The target was the Ricin B lectin domain-containing protein from Tulosesus angulatus.

Target sequence: MGFNDPQVIKNIAFGNRVADLKADEINAPVIGWTFNGGANQQWTLEPEHGKEYKISTTADGNVVYVSSKDPAAGDNLTVGGESSVYTVQEYNGFYHLAPPNSISIDAEDGTILYWTLSNAANGTKITLKPANNTVNQLWALNAA

Starting minibinder sequence: MTKFEQLVKLVKQFYNSTNKELAKIKDEYKNSGGAMTEEEYERQVDALYDTRPEFVKKKEKEMQ

Computed backbone of the complex, before any changes:
Amino acid sequence: MGFNDPQVIKNIAFGNRVADLKADEINAPVIGWTFNGGANQQWTLEPEHGKEYKISTTADGNVVYVSSKDPAAGDNLTVGGESSVYTVQEYNGFYHLAPPNSISIDAEDGTILYWTLSNAANGTKITLKPANNTVNQLWALNAA
Amino acid sequence: MTKFEQLVKLVKQFYNSTNKELAKIKDEYKNSGGAMTEEEYERQVDALYDTRPEFVKKKEKEMQ
């Protein structure tokens, strides 16, 4: 069972804020924005292995991918031609979204990083943050 | 059940209780033929969810 239709990725903490590509801002960040149904709020989840997906949208007719090459706490999510594989992990009917290799197997302080929206203001950048048991890190996936 | 799991279930209940009103706002926007602007749609959606950040913040404090 996969995500056959484009998805709206809705943050459950802050009203009707969804993942939105701000393609005309430098580094093309993914931000939180009030849902409006625009193409830049519709994301294709391309299955890889298990619960792992490449995540893409379109900008000016081109497919662009969310990328986290060396994921670290505090990183903004940005898009481009290269992709990363994200784990889409269910939790009580919602989802955490984690970049590849977000846990250090060798470290006693290994930490899962999740897509996090920290503020309700439109334009707030979605960032990677350590798992912190907040609803800021949970997302609903709805077919567009 | 952990305190975080309880919080998530309360947020889910809030969304479930507002789904009908959200759908109504979306239908009014869709069916307005432009009479309801995108700005007014966004305002009504935000007003619907205004209490959720406070509800979430209150419950998170209680979990500390």

All structures and outcomes described here came from computation, and none was measured in an experiment.

The first round made the substitution Pro53Ile in the binder's second helix, and predicted affinity increased greatly. Proline had only grazed target Ala13, whereas isoleucine packed against Phe14 and Gly15 in the same loop. A branched hydrophobic side chain probably covered this patch better, and removing a proline may also have steadied the helix. Elsewhere, binder Lys12 reached target Gly93, and binder Glu60 gained packing and a backbone hydrogen bond at target Val135. This design became the reference, the one to be edited and compared against.

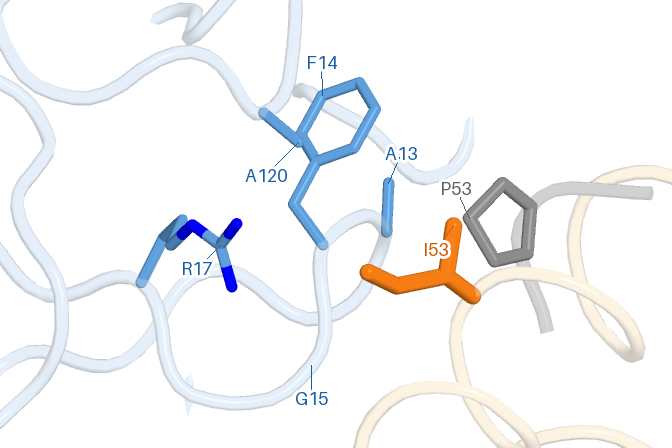
Pro53Ile beside target Ala13, Phe14 and Gly15, with the old side chain in gray, the new one in orange and target residues in blue. These views use one predicted model apiece and draw its polar contacts as dashes; the discussion ignores those that don't recur across predictions.

Round two combined Phe4Ala and Glu60Trp, a pair strongly disfavored by the calculation. The variant could not be placed reliably on the target. In the reference, Phe4 on the first helix lay against target Tyr91, Asn133 and Thr134, while Glu60 held target Val135. Losing the ring, or trading a hydrogen-bonding carboxylate for a bulky indole, could each have been responsible.

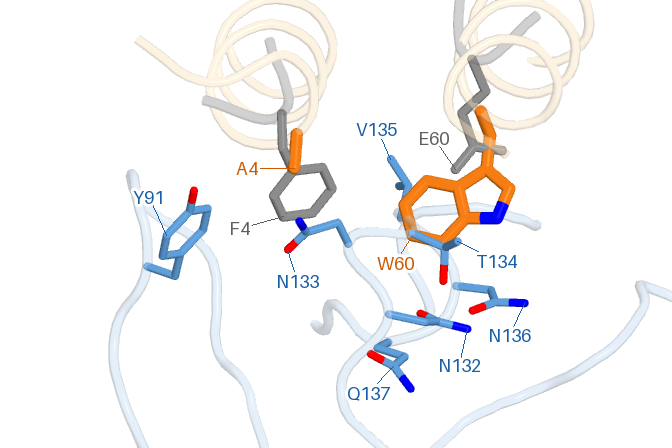
Phe4Ala and Glu60Trp, overlaid on the earlier design's pose, near target Tyr91, Asn133, Thr134 and Val135.

Lys12Phe, in round three, was predicted to be neutral and was not kept. Phenylalanine preserved the lysine's packing on target Gly93 and Phe94 but could not make its hydrogen bond to the Gly93 backbone. That bond was apparently dispensable, or the ring made up for it.

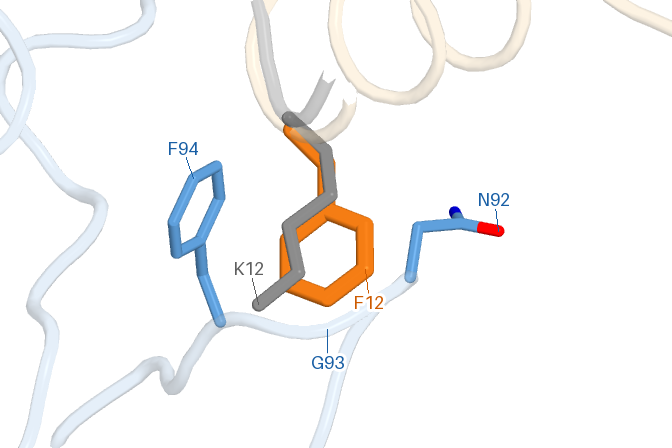
Lys12Phe with target Asn92, Gly93 and Phe94.

Round four tried Val8Leu, which left the binder much less likely to bind, by the model. Valine, on the first helix, sat among target Tyr91, Phe94 and Leu138. Leucine kept these partners and added Asn92, but binder Val11 came away from target Phe94, and binder Lys12 from target Gly93. The hydrophobic site may have been too tight for a side chain that branches farther from the backbone.

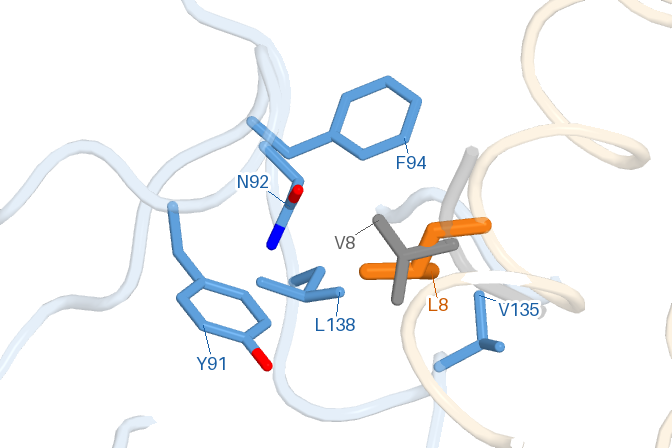
Val8Leu among target Tyr91, Asn92, Phe94 and Leu138.

In round five, Leu7His and Asp46Glu together were computed to be highly unfavorable. Leu7 had packed on target Val135, which the more polar histidine hardly reached. On the second helix, Asp46 had only brushed target Asn16, and the longer glutamate formed a salt bridge with target Arg17. The likeliest reading was that an exposed ion pair could not repay the lost hydrophobic contact, although neither substitution was tried alone.

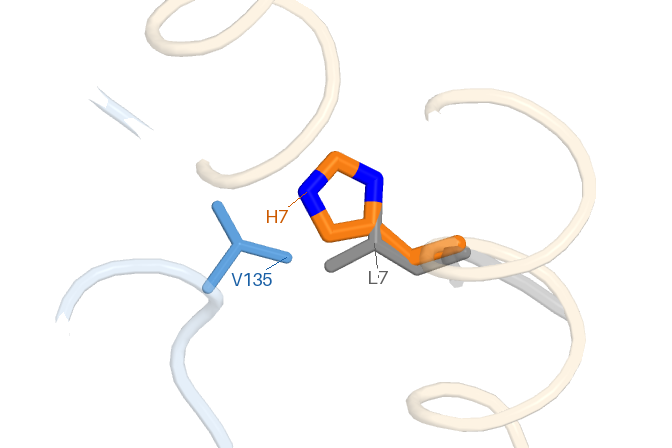
Leu7His next to target Val135.

Round six brought Arg52Lys, and predicted affinity decreased sharply. The arginine, on the second helix, had been close to the like charge of target Lys10. Lysine retained the positive charge and made no lasting contact with the target. The contacts did not fully explain so large a loss, though the broad, flat end of arginine may have filled the space better.

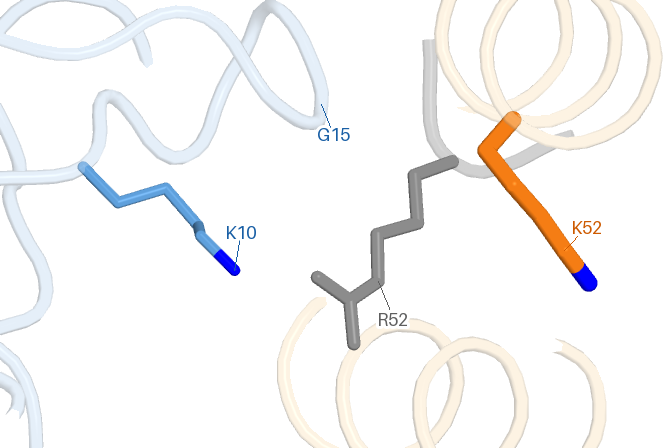
Arg52Lys near target Lys10 and Gly15.

The pair in round seven, Glu5Gln and Tyr15Trp, was disfavored by the calculation. Gln5 packed on target Tyr91, which the glutamate had only skimmed. Binder Tyr15 had rested on target Ile12 and Phe94, whereas tryptophan shifted to Phe14 and Gly15 and hydrogen-bonded to the Ile12 backbone. Giving up the packing that linked two target segments may have cost more than the new contacts returned, but the glutamine could also have contributed.

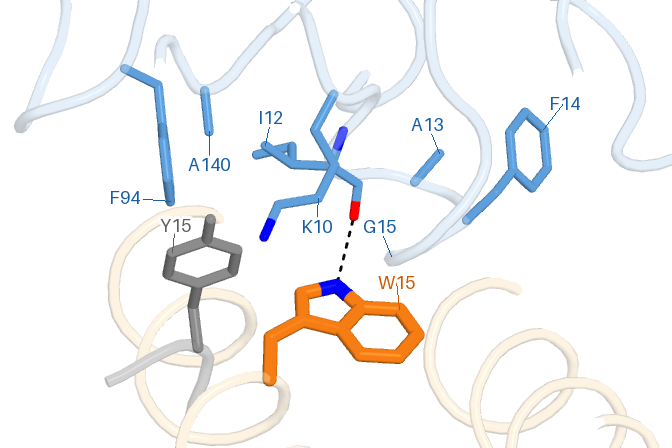
Tyr15Trp with target Ile12, Phe14, Gly15 and Phe94.

Round eight paired Lys12Gln with Ile53Asp and left predicted affinity essentially unchanged, so the reference stayed. Gln12 kept target Phe94 but lost Gly93. Asp53 still lay on target Phe14 and replaced packing on Gly15 with a hydrogen bond to its backbone. Binder Arg52 gained a bond to the target Ile12 backbone, while binder Val56 and Glu60 lost packing on target Val135. Polar gains seemed to balance the lost packing, suggesting that position 53 did not strictly need a hydrophobic residue.

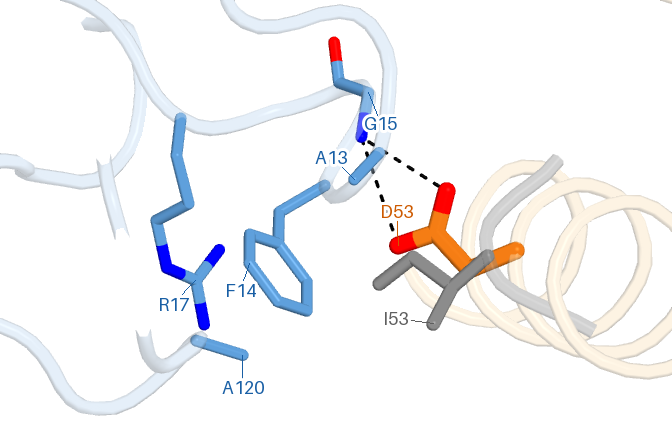
Ile53Asp beside target Phe14, Gly15 and Arg17.

For round nine the same positions received Lys12Tyr and Ile53Lys, which were predicted to be severely deleterious. No dependable binding arrangement emerged to show what replaced the old contacts with target Gly93 and Phe94, or with Phe14 and Gly15. Since position 12 had accepted a similar ring, Lys53 was the likelier cause, perhaps because it put a positive charge near target Arg17.

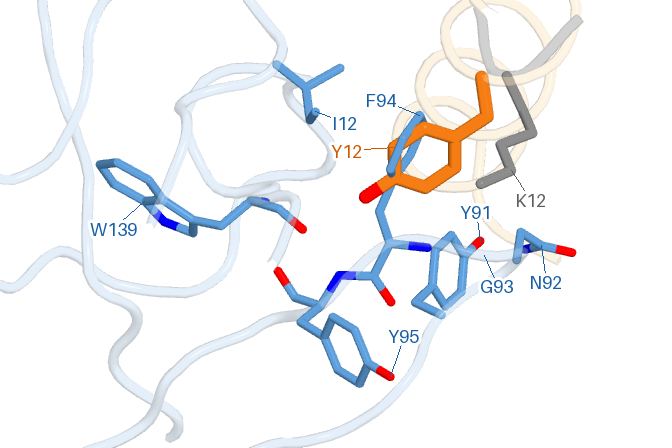
Lys12Tyr, overlaid on the earlier design's pose, near target Asn92, Gly93 and Phe94.

Val8Tyr followed in round ten and made the design far less likely to bind, by the model. The complex had no trustworthy predicted geometry. A phenol ring was probably too large for the space that valine filled between target Tyr91, Phe94 and Leu138, consistent with the result for leucine.

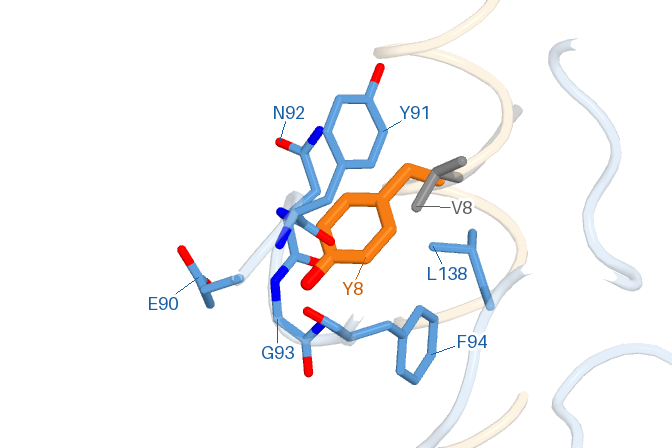
Val8Tyr, overlaid on the earlier design's pose, among target Tyr91, Phe94 and Leu138.

Round eleven tested Glu5Asp, and the calculation showed no real preference. Glutamate had been at the fringe of target Tyr91 and Asn92, and the shorter aspartate formed a hydrogen bond with Tyr91. At the rim of an interface, where water competes, such a bond may be worth little. The substitution was not kept.

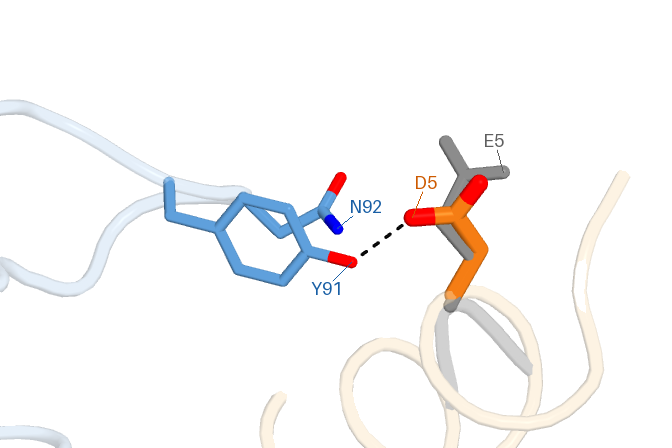
Glu5Asp with target Tyr91 and Asn92.

In round twelve, Phe4His with Lys12Glu caused a steep decrease in predicted affinity. The model could not settle on a position for the binder. Histidine put a smaller, more polar ring where phenylalanine had covered target Tyr91, Asn133 and Thr134, and glutamate reversed the charge beside the backbone of target Gly93. Either could have unseated the first helix.

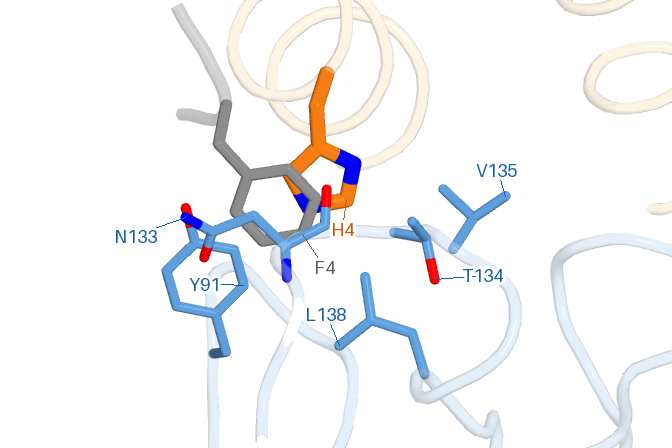
Phe4His near target Tyr91, Asn133 and Thr134.

Round thirteen introduced Lys30Ala and Arg52Tyr, which together were computed to be favorable. Position 30, on the first helix, had no stable target contact before or after. Tyr52 removed the positive charge near target Lys10, packed on Ile12, Phe14 and Gly15, and hydrogen-bonded to the Ile12 backbone. A neutral ring lying along this loop was the plausible source of the gain, though it was not tested separately.

Binder Lys12 moved its hydrogen bond from the backbone of target Gly93 to that of Asn92, and binder Val11 left target Phe94. Those same contacts had also vanished in several disfavored variants, so their loss was unlikely to explain those results by itself. Both substitutions were carried forward in the new reference.

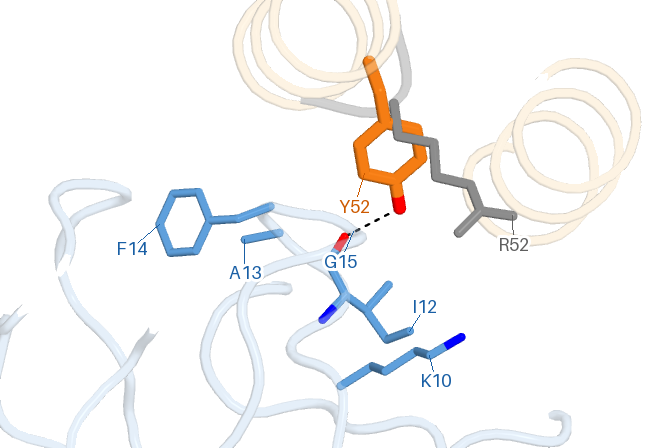
Arg52Tyr with target Lys10, Ile12, Phe14 and Gly15.

Val8Ile and Lys12Met, in round fourteen, were predicted to be neutral and were not retained. Ile8 packed on target Tyr91, Phe94 and Leu138 just as valine had. Met12 lay on target Gly93 and Phe94 without the lysine's bond to Asn92. Isoleucine shares valine's branch next to the backbone, so its apparent acceptance, unlike leucine's, suggested that shape mattered at position 8 as well as size.

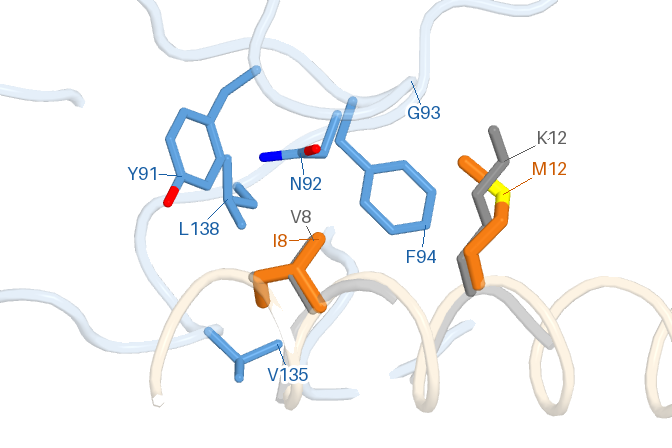
Val8Ile and Lys12Met with target Tyr91, Gly93, Phe94 and Leu138.

Round fifteen made Phe4Glu and Tyr52Trp, and the calculation disfavored them heavily. Glu4 hydrogen-bonded to target Tyr91 and still touched Tyr91 and Asn133, but lost Thr134. Trp52 kept the backbone bond and the packing at target Ile12 and Gly15, but lost Phe14. Binder Val56 also left target Val135. A charge in place of the ring at position 4 was a plausible cause, as was a poorer fit of the larger ring at 52.

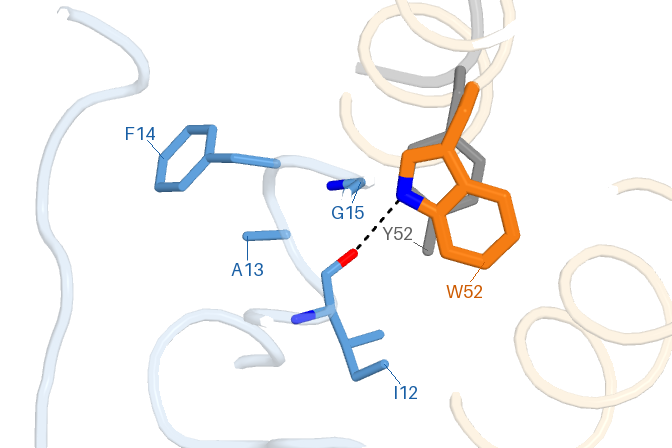
Tyr52Trp beside target Ile12, Phe14 and Gly15.

In round sixteen, Ile53Leu and Val56Phe were predicted to be strongly deleterious. Leu53 touched target Phe14 as isoleucine had, and Phe56, also on the second helix, added target Ala13 to valine's contact with Val135. However, binder Leu7 lost its packing on target Val135, and binder Glu60 lost its hydrogen bond there. The phenyl ring may have crowded these neighbors out, although a share for Leu53 could not be excluded.

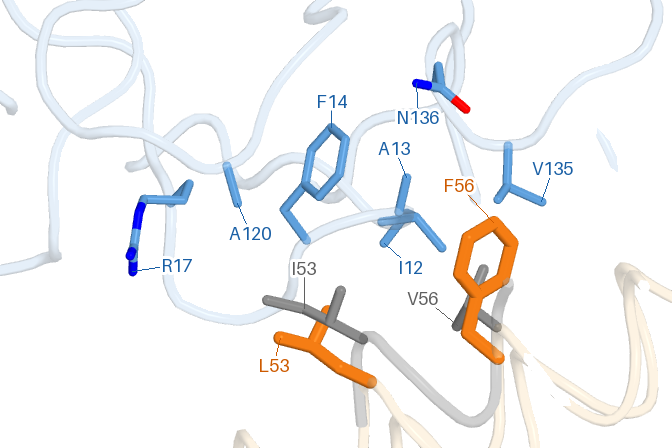
Ile53Leu and Val56Phe near target Ala13, Phe14 and Val135.

Round seventeen tried Glu60Ser, with no appreciable change in predicted affinity. Glutamate had packed on target Thr134 and bonded to the Val135 backbone, while serine scarcely reached Val135. Binder Val56 shifted from target Val135 to Ala13. The glutamate's contacts thus appeared optional, which pointed to Phe4Ala or the tryptophan's bulk as the problem in round two. The reference kept Glu60.

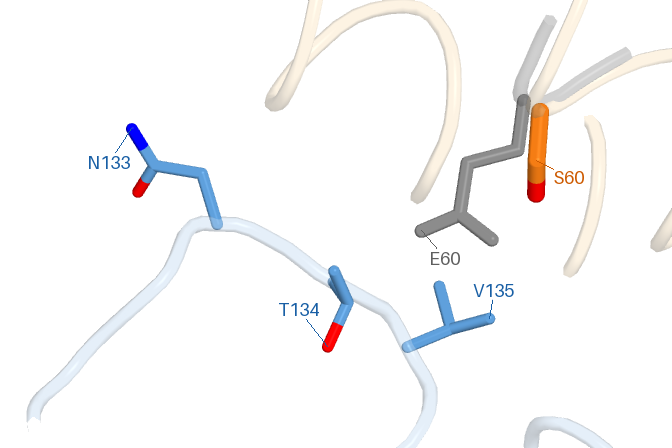
Glu60Ser with target Thr134 and Val135.

Glu5Asp was made on the current reference in round eighteen and was computed to be neither favorable nor unfavorable. Aspartate again turned a marginal contact into a hydrogen bond with target Tyr91, supporting the view that this bond added little. It was not adopted.

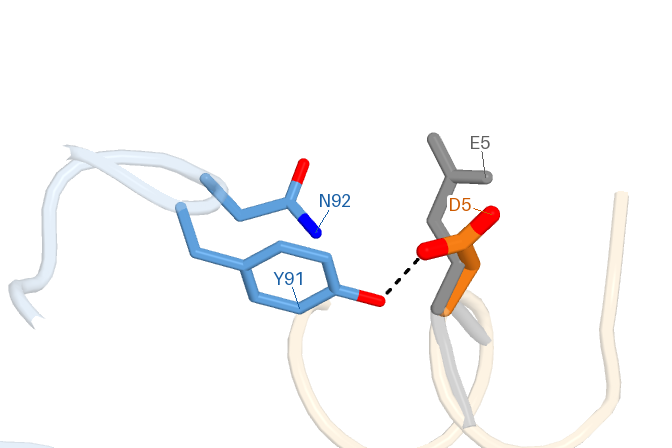
Glu5Asp beside target Tyr91 and Asn92.

Round nineteen applied Lys12Phe to the same reference, leaving it about as likely to bind, by the model. The ring packed on target Gly93 and Phe94 and gave up the bond to the Asn92 backbone, while binder Lys9 gained a hydrogen bond to target Asn92. Such exchanges seemed to cancel, and Lys12 stayed.

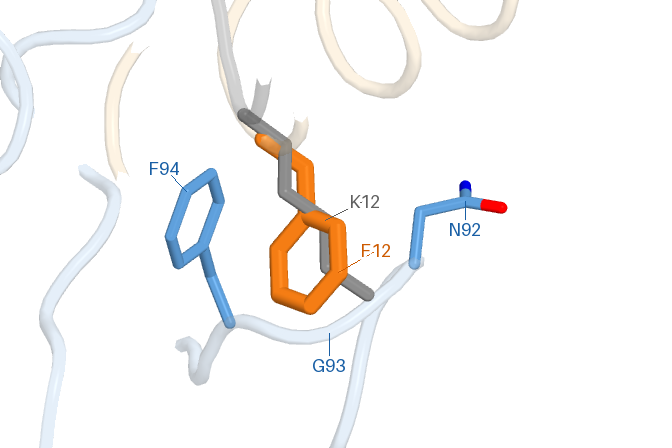
Lys12Phe near target Asn92, Gly93 and Phe94.

The best design overall was the one from round thirteen, carrying Lys30Ala, Arg52Tyr and Pro53Ile. It was strongly favored over the starting design by the calculation, and its interface was predicted with confidence.

Final sequence: MTKFEQLVKLVKQFYNSTNKELAKIKDEYANSGGAMTEEEYERQVDALYDTYIEFVKKKEKEMQ

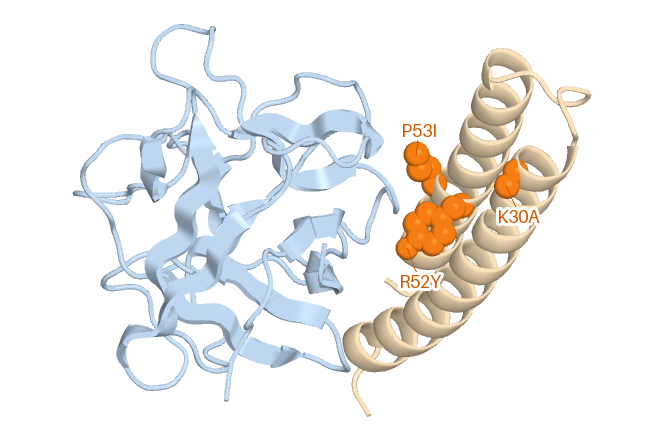
The whole final complex, with the target in pale blue, the binder in pale orange and side chains that differ from the start as orange spheres.

On the first helix, the predictions favored close hydrophobic packing. Binder position 8 suited valine, and apparently isoleucine, against target Tyr91, Phe94 and Leu138, while leucine and tyrosine were strongly disfavored. Phe4 on target Tyr91, Asn133 and Thr134, Leu7 on target Val135, and Tyr15 on target Ile12, Phe94 and Ala140 all appeared worth keeping. Every variant that replaced one of them was disfavored, though each also carried a second substitution.

On the second helix, the predictions favored covering the target loop from Ile12 to Gly15, using tyrosine at binder position 52 and isoleucine rather than proline at 53, where aspartate also seemed acceptable. A compact valine at 56 suited target Val135. Lysine at 52 was the clearest thing to avoid, and paired substitutions cast doubt on lysine at 53, tryptophan at 52 and phenylalanine at 56.

The edges were more forgiving in the model: binder position 5 accepted aspartate, 60 accepted serine, and 12 accepted phenylalanine, glutamine or methionine, each still touching target Phe94. Extra bulk in the snug sites and extra polar bonds at the rim brought no predicted gain, so the calculations favored well-fitted side chains on target Tyr91, Phe94, Val135, Leu138 and the Ile12 to Gly15 loop.